The target was a CheW-like domain-containing protein from Enterocloster, possibly just one domain of the full protein. Its site combined a patch of strands, rich in aromatic side chains, with the loops and short helical stretches around it.

Target sequence: MEKGICIFGRESAMKESFLCYESGDSLFLIMLDAVLHILEAPADGQECVKFQDHEIPVQDFCRRFGGCPREESRYAVLLKAGDRLGGFLAEQILGVCELEVESFKVLPREVRGQANAFLQEAVWVETAGSYGFLVDSEKLF

Starting 65-residue minibinder: VSKVSELFNRLRALLKKAEDGELSPDEMREQWREIEKEFKEYMDEDDENAVLFIYLKAEFLKYLQ

The two are predicted to dock like this:
């Protein structure tokens, strides 16, 4: 007898899991597989967090994009990108979303530049009722 | 001139001011928020205007550095 899942399993066949978070006035998504850990944001003025035997540099997404003040960042999201460790500060973690990779919209060349090079795609986030940006963790560092 | 067309004209004008350095980051965010609030009626997964809006937001983020 069936195992309690659709036997063909092809409803939205290529779904991936993403961490959905806010920074400034924008939603961002990063592949859950890239997320190492989530910690409390470090004190204002600190650029690194300690995790196990590492000091991991963190970027202030909100300050980098001219959004909210640094003190509104509540979390440090730690990432692994290949052999490198890094992280970023986030104002709010909304949770984990499963999204169809076929629904991603590629950003046109005309809107991309050095300052937003780690943003390549946007996707509709149903729970937020808005598009969010897919973050390429390999290009963050 | 339709309402959507007017909103995109306002976005393009805001982007031009941002590119020219005429606004502080706080002024840019406030003006963007005002326009985005009006765009919420057009925010639908399949609406080309919603897609174009998020593309321009990506461009806008370049200037908030």

The binder met this site mainly through helix 3, with further contacts from helix 2, the loop between them and the C-terminus. All structures and binding outcomes here were estimated computationally and have not been measured. Each mutant was compared with the parent sequence, meaning the best design so far, and its edits were kept only if it came out ahead.

## Mutant 1: I54A

Applied to the parent sequence, I54A was predicted to strongly disfavor binding. Ile54, in binder helix 3, had packed against the target's Ala122, Tyr131 and Phe133. With alanine, no reliable complex emerged, probably because a lone methyl group left this hydrophobic patch underfilled.

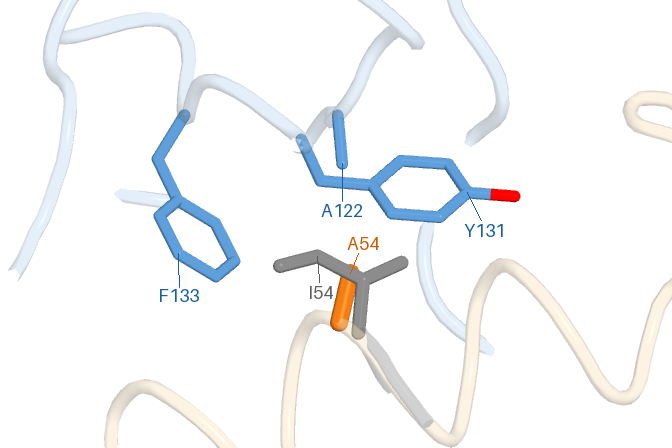
I54A beside target Ala122, Tyr131 and Phe133, with the old side chain gray, the new one orange and target residues blue. The close-ups each come from a single predicted structure, whose polar contacts are dashed; the description keeps to bonds found in a majority of the models.

## Mutant 2: K62H

K62H, late in helix 3, was expected to weaken binding greatly. The binder's Lys62 had rested against target Val111 and Asn116, whereas the histidine version found no convincing placement. A short, mostly uncharged ring may have been a poor substitute for lysine's flexible reach.

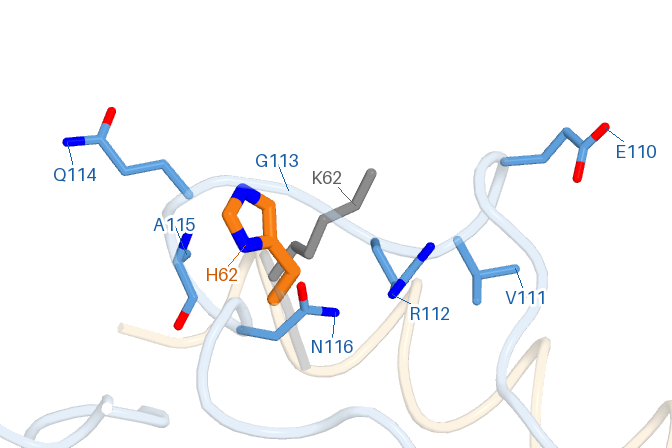
K62H laid onto the parent's pose, near target residues Glu110 through Asn116.

## Mutant 3: E45D+E59R+L64G

Modelled engagement with E45D+E59R+L64G fell far below the parent's. The binder's loop residue Glu45 had contacted target Trp124 and Tyr131, while in helix 3 Glu59 met target Val111 and Leu64 covered target Phe65 and Gly66. The docking became uncertain, but the effects of shortening, charge reversal and side-chain removal could not be separated.

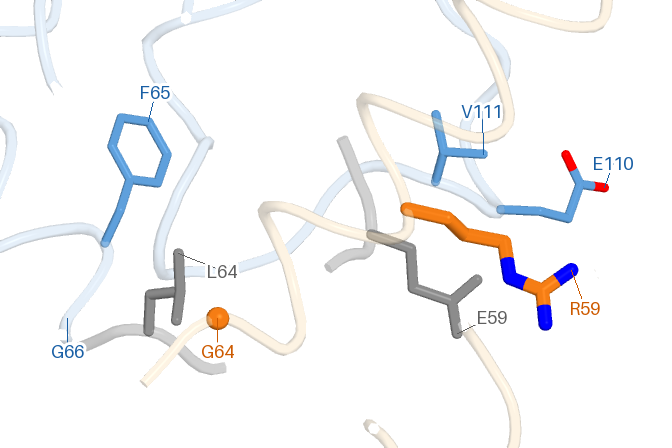
E59R and L64G with target Phe65, Gly66, Glu110 and Val111.

## Mutant 4: R33E

R33E was likely much worse than the parent in predicted binding. Arg33, in binder helix 2, had formed a salt bridge with target Asp25. Glutamate presumably turned that attraction into repulsion, and no dependable bound arrangement remained.

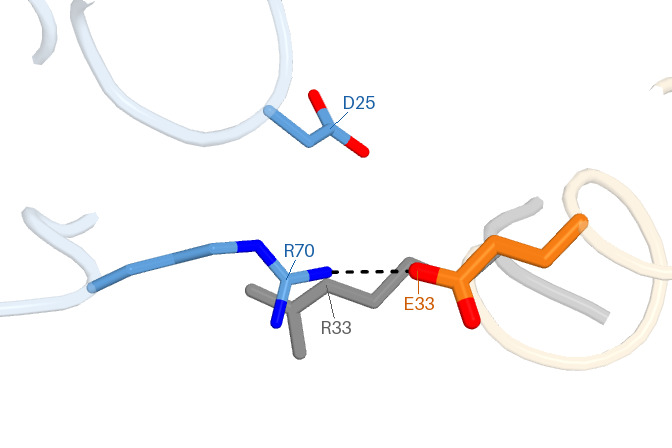
R33E with target Asp25 and Arg70.

## Mutant 5: Y55R

The Y55R substitution sharply reduced predicted affinity. Tyr55, in binder helix 3, had lain against target Leu107 and Pro108 and hydrogen-bonded to the backbone of target Val106. Arginine gave no credible complex, suggesting that this nonpolar loop surface suited a flat ring better than a charged chain.

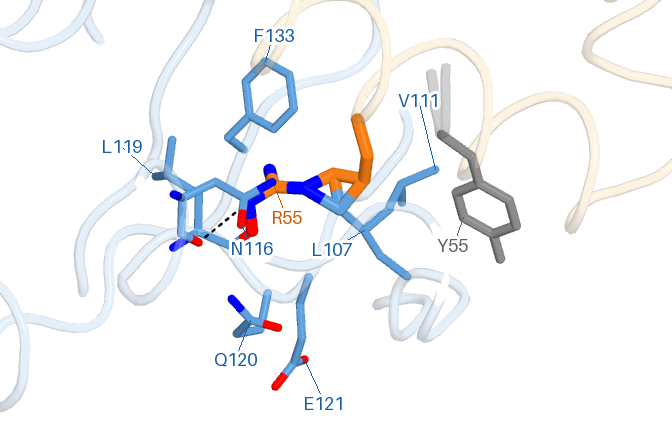
Y55R with nearby target residues, including Leu107, Val111 and Phe133.

## Mutant 6: A58S+L64W

The computed effect of A58S+L64W was severely detrimental. In helix 3, the binder's Ala58 had nestled against target Leu107 and Phe133, and its Leu64 against target Phe65 and Gly66. Either a hydroxyl in a greasy spot or a bulky indole could have explained why the mutant failed to dock convincingly.

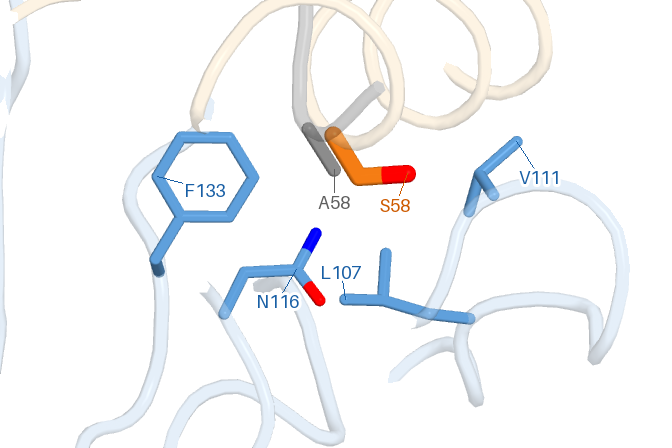
A58S laid onto the parent's pose, among target Leu107, Val111, Asn116 and Phe133.

## Mutant 7: A50V+K57G

On the parent background, A50V+K57G was predicted to disfavor binding heavily. Ala50 of binder helix 3 had touched target Tyr131, while Lys57 lay along target Phe133 and hydrogen-bonded to the target's Asp25 backbone. The mutant's position was unresolved. Valine may have crowded the tyrosine, or glycine may have cost both lysine's contacts and helix stability.

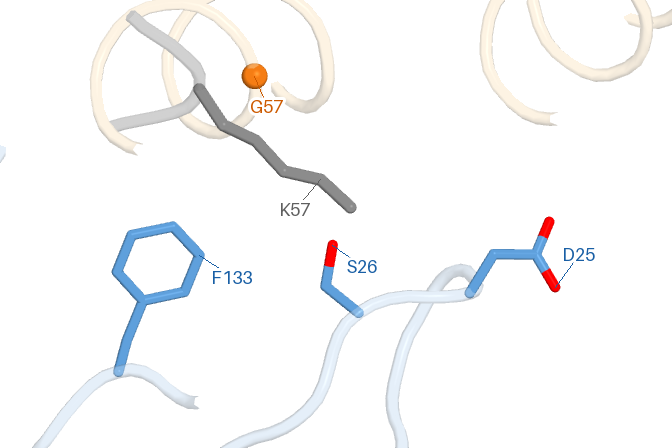
K57G with target Asp25, Ser26 and Phe133.

## Mutant 8: R29E+Q65F

R29E+Q65F had a strongly unfavorable influence on modelled binding. The binder's Arg29, in helix 2, and its terminal Gln65 had hydrogen-bonded to the target backbone at Gly66 and Arg64, respectively. Neither new side chain could ordinarily donate such a bond, a plausible reason why no trustworthy complex formed, though neither edit was tested alone.

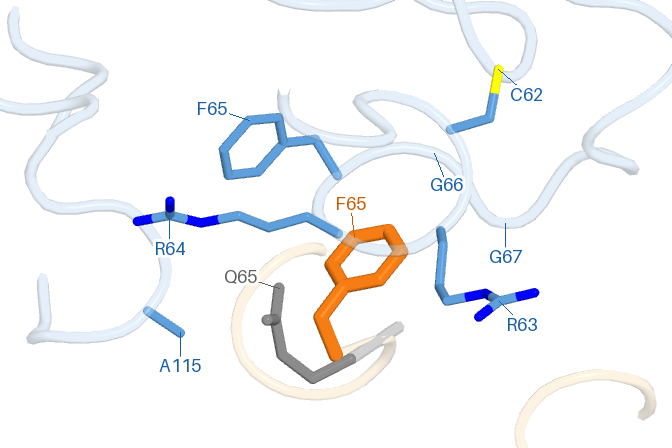
Q65F beside target Cys62 through Gly67 and Ala115.

## Mutant 9: R29L+A58I

With R29L+A58I, predicted engagement dropped far below the parent's. Leucine could not replace the binder Arg29 bond to the target's Gly66 backbone, and isoleucine added bulk where Ala58 had fitted against target Leu107 and Phe133. Either might have accounted for the lack of a well-defined complex.

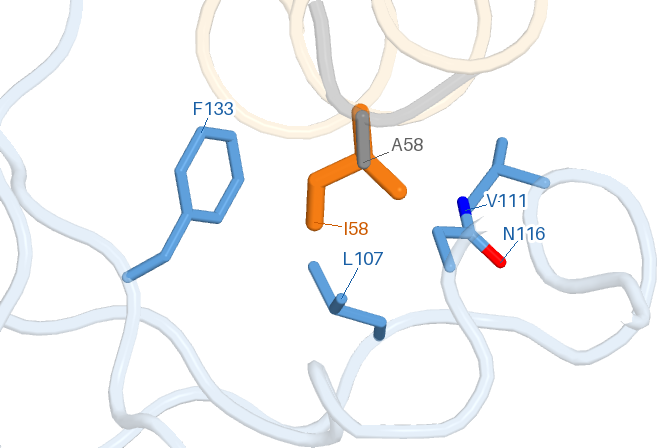
A58I laid onto the parent's pose, among target Leu107, Val111, Asn116 and Phe133.

## Mutant 10: A50G

A50G was likely better than the parent in predicted binding. Without its methyl group, binder position 50 only grazed target Tyr131. Binder Asp46 took over from Glu45 against target Trp124, and Glu45 no longer sat near the like-charged target Glu126. Binder Arg29 also reached target Cys68, although Arg33 approached the positive target Arg70 and Lys62 left target Asn116. The extra room apparently let the binder settle differently. This became the parent sequence.

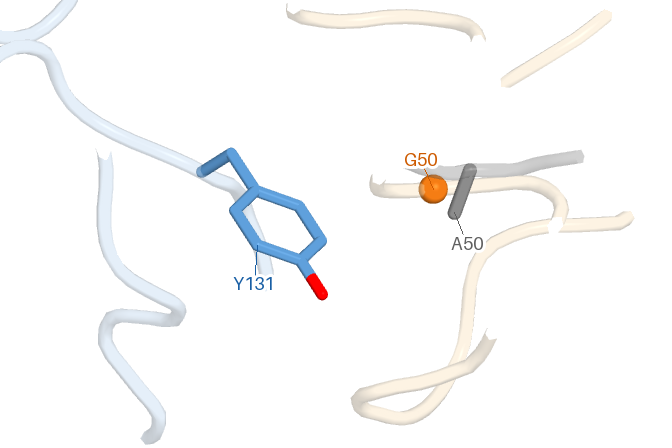
A50G next to target Tyr131.

## Mutant 11: R33E+D47N+I54M

The R33E+D47N+I54M combination greatly lowered expected affinity and left no reliable docking. It removed the binder Arg33 salt bridge to target Asp25, altered a loop residue that had just brushed target Tyr131, and replaced branched Ile54 with flexible methionine. R33E had been very damaging alone, so little could be concluded about the other two.

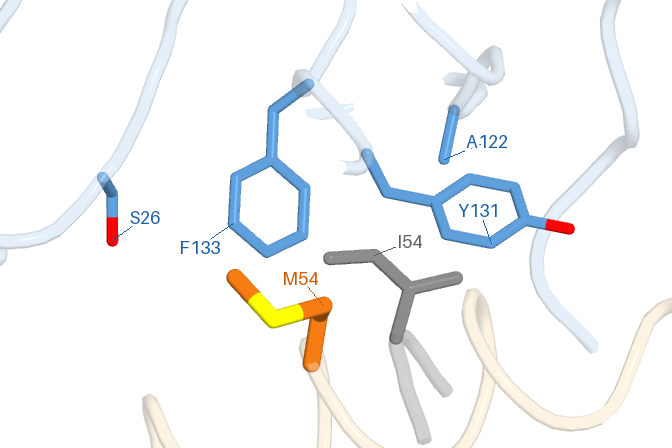
I54M with target Ser26, Ala122, Tyr131 and Phe133.

## Mutant 12: E45F+I54V

The predicted effect of E45F+I54V was detrimental. Binder Phe45 packed against target Trp124, which Glu45 had scarcely reached, and Val54 kept isoleucine's partners. However, binder Asp46 lost its contact with Trp124 and its hydrogen bond to target Tyr131, and binder Val51 also left Tyr131. The new ring may have displaced useful contacts, or valine may have fitted more loosely.

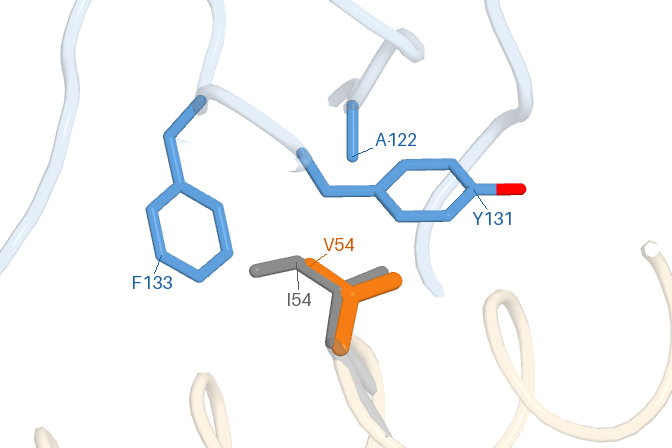
I54V with target Ala122, Tyr131 and Phe133.

## Mutant 13: S5A+D20N+M43L

Applied to the parent, S5A+D20N+M43L was predicted to favor binding. Binder positions 5 and 20, in helix 1, made no persistent target contact before or after. In the loop, Met43 had leaned on target Trp124, whereas Leu43 only skimmed it and target Gly129. Binder Val51 also lost target Tyr131, so the contacts did not explain the gain. All three edits were carried forward.

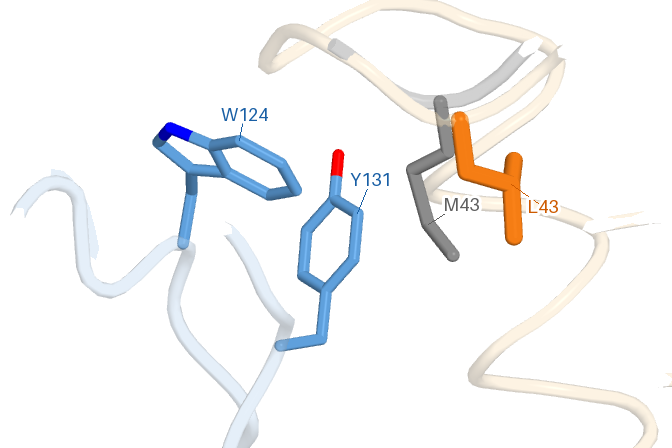
M43L with target Trp124 and Tyr131.

## Mutant 14: K3S+E59Y

K3S+E59Y was expected to impair binding severely. Binder position 3, in helix 1, stayed clear of the target, and Tyr59 met target Val111 as glutamate had. Although binder Leu43 gained target Trp124, Lys62 lost its hydrogen bond to the target's Glu110 backbone and its packing against Val111 and Gly113. The bulky tyrosine may have dislodged the lysine one helical turn away.

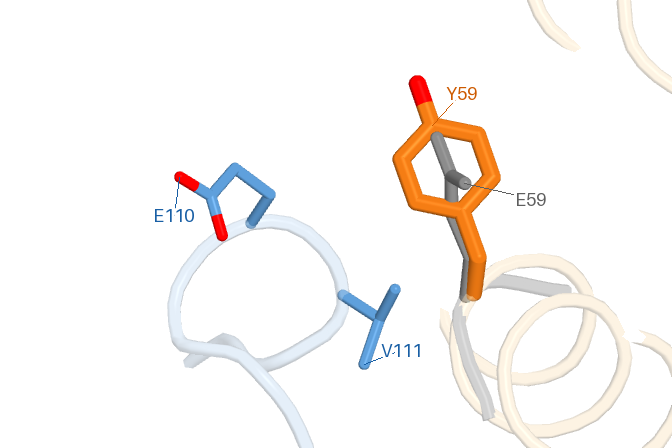
E59Y with target Glu110 and Val111.

## Mutant 15: E59T+K62R

Computed engagement with E59T+K62R was reduced relative to the parent. Binder Thr59 hardly reached target Val111. Arg62 kept lysine's bond to the target's Glu110 backbone, added one to the Val111 backbone and touched target Asn116, but stopped packing against Val111. The extra hydrogen bonding seemingly did not repay the lost nonpolar contact.

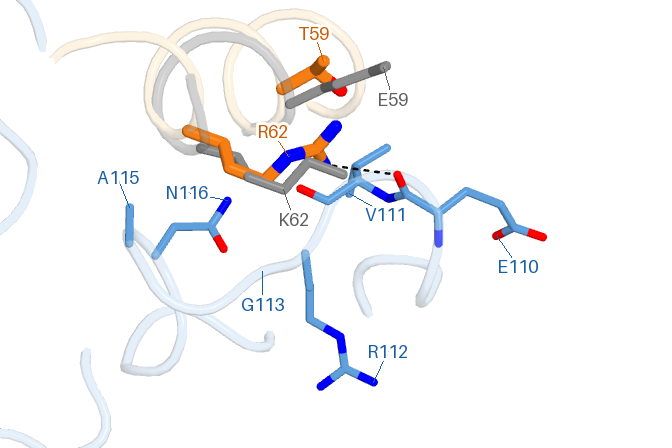
K62R and E59T with target Glu110 through Gly113, Ala115 and Asn116.

## Mutant 16: L43M+I54V+Y55L

L43M+I54V+Y55L was likely far worse than the parent in modelled binding, with no settled complex. It restored the binder's loop methionine, trimmed Ile54, and removed the Tyr55 ring from target Lys105, Leu107 and Pro108. Met43 and Val54 had both appeared in well-defined complexes, which cast suspicion on Y55L without isolating it.

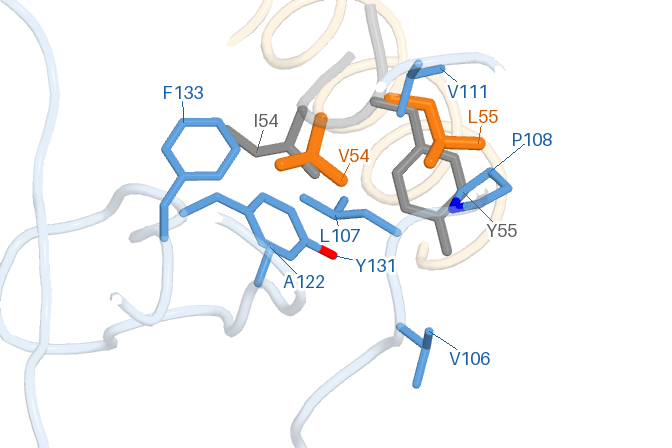
Y55L and I54V with target Val106 through Pro108, Val111, Ala122, Tyr131 and Phe133.

## Mutant 17: I54F

The I54F substitution cut predicted affinity sharply. Binder Phe54 kept target Ala122, Tyr131 and Phe133 and added Gly132, while binder Val51 regained Tyr131. Yet binder Arg29 lost target Cys68, Ala58 lost target Val111, and Asp47 lost its backbone hydrogen bond to Tyr131. The ring was probably too large, shifting the binder's other contacts out of place.

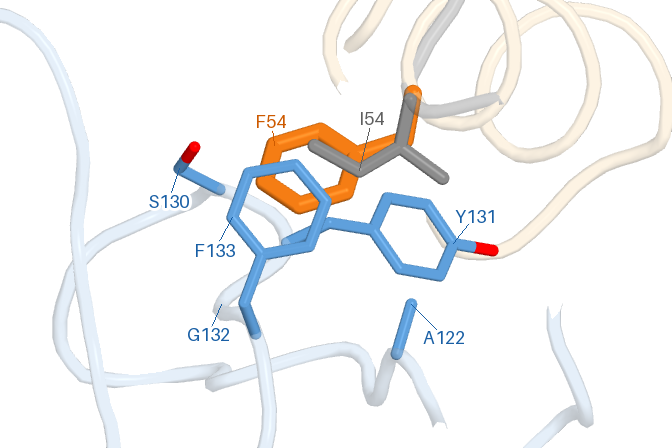
I54F with target Ala122 and Ser130 through Phe133.

## Mutant 18: V1M+L61I

The computed effect of V1M+L61I was favorable. The binder's first residue remained off the interface. In helix 3, Ile61 kept leucine's contacts with target Phe65 and Phe133 and also reached target Leu119. Binder Val51 and Lys57 gained packing against target Tyr131 and Asp25, respectively. Against that, binder Asp46 lost a salt bridge to target Lys105, and Asp47 and Tyr55 lost hydrogen bonds to target Tyr131 and Val106. Better hydrophobic fit was a plausible cause, though L61I was not tested alone. Both edits were kept.

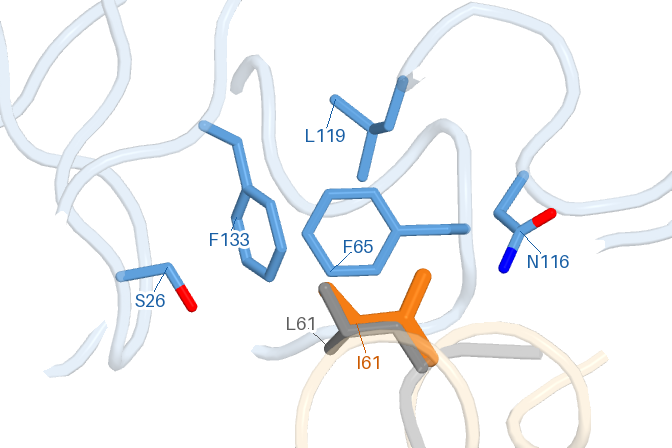
L61I with target Ser26, Phe65, Asn116, Leu119 and Phe133.

## What this target wanted

The best design carried V1M+S5A+D20N+M43L+A50G+L61I. It formed a confidently modelled complex and was predicted to bind far better than the starting binder.

Final sequence: MSKVAELFNRLRALLKKAENGELSPDEMREQWREIEKEFKEYLDEDDENGVLFIYLKAEFIKYLQ

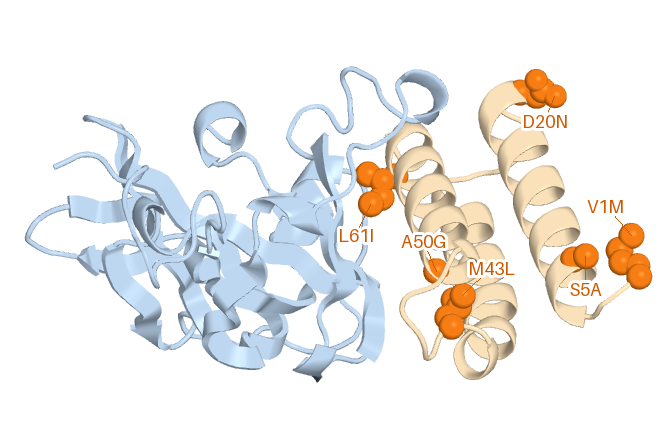
The whole final complex, with the target pale blue, the binder pale orange and side chains that differ from the start as orange spheres.

The predictions favored a closely sized hydrophobic face on binder helix 3. Position 54 did best as isoleucine against target Ala122, Tyr131 and Phe133, with both alanine and phenylalanine far worse. Position 55 favored tyrosine over target Leu107 and Pro108, and position 50 favored glycine beside Tyr131. Small, nonpolar Ala58 and branched Ile61 completed the face around target Phe133, although the evidence for those two came from combined edits.

Around that core, the models favored binder Arg33 opposite target Asp25 and flexible Lys62 along target Glu110 to Gly113. The best design also kept binder Arg29, Lys57 and Gln65 hydrogen-bonded to target backbone, Asp46 bonded to target Tyr131, and Glu59 and Leu64 against target Val111 and Phe65, respectively, though none was tested individually.

The predictions argued against an acid at binder position 33, arginine at 55, histidine at 62 and resizing Ile54. They also cautioned against adding an aromatic ring or hydrogen bond at the expense of neighboring contacts.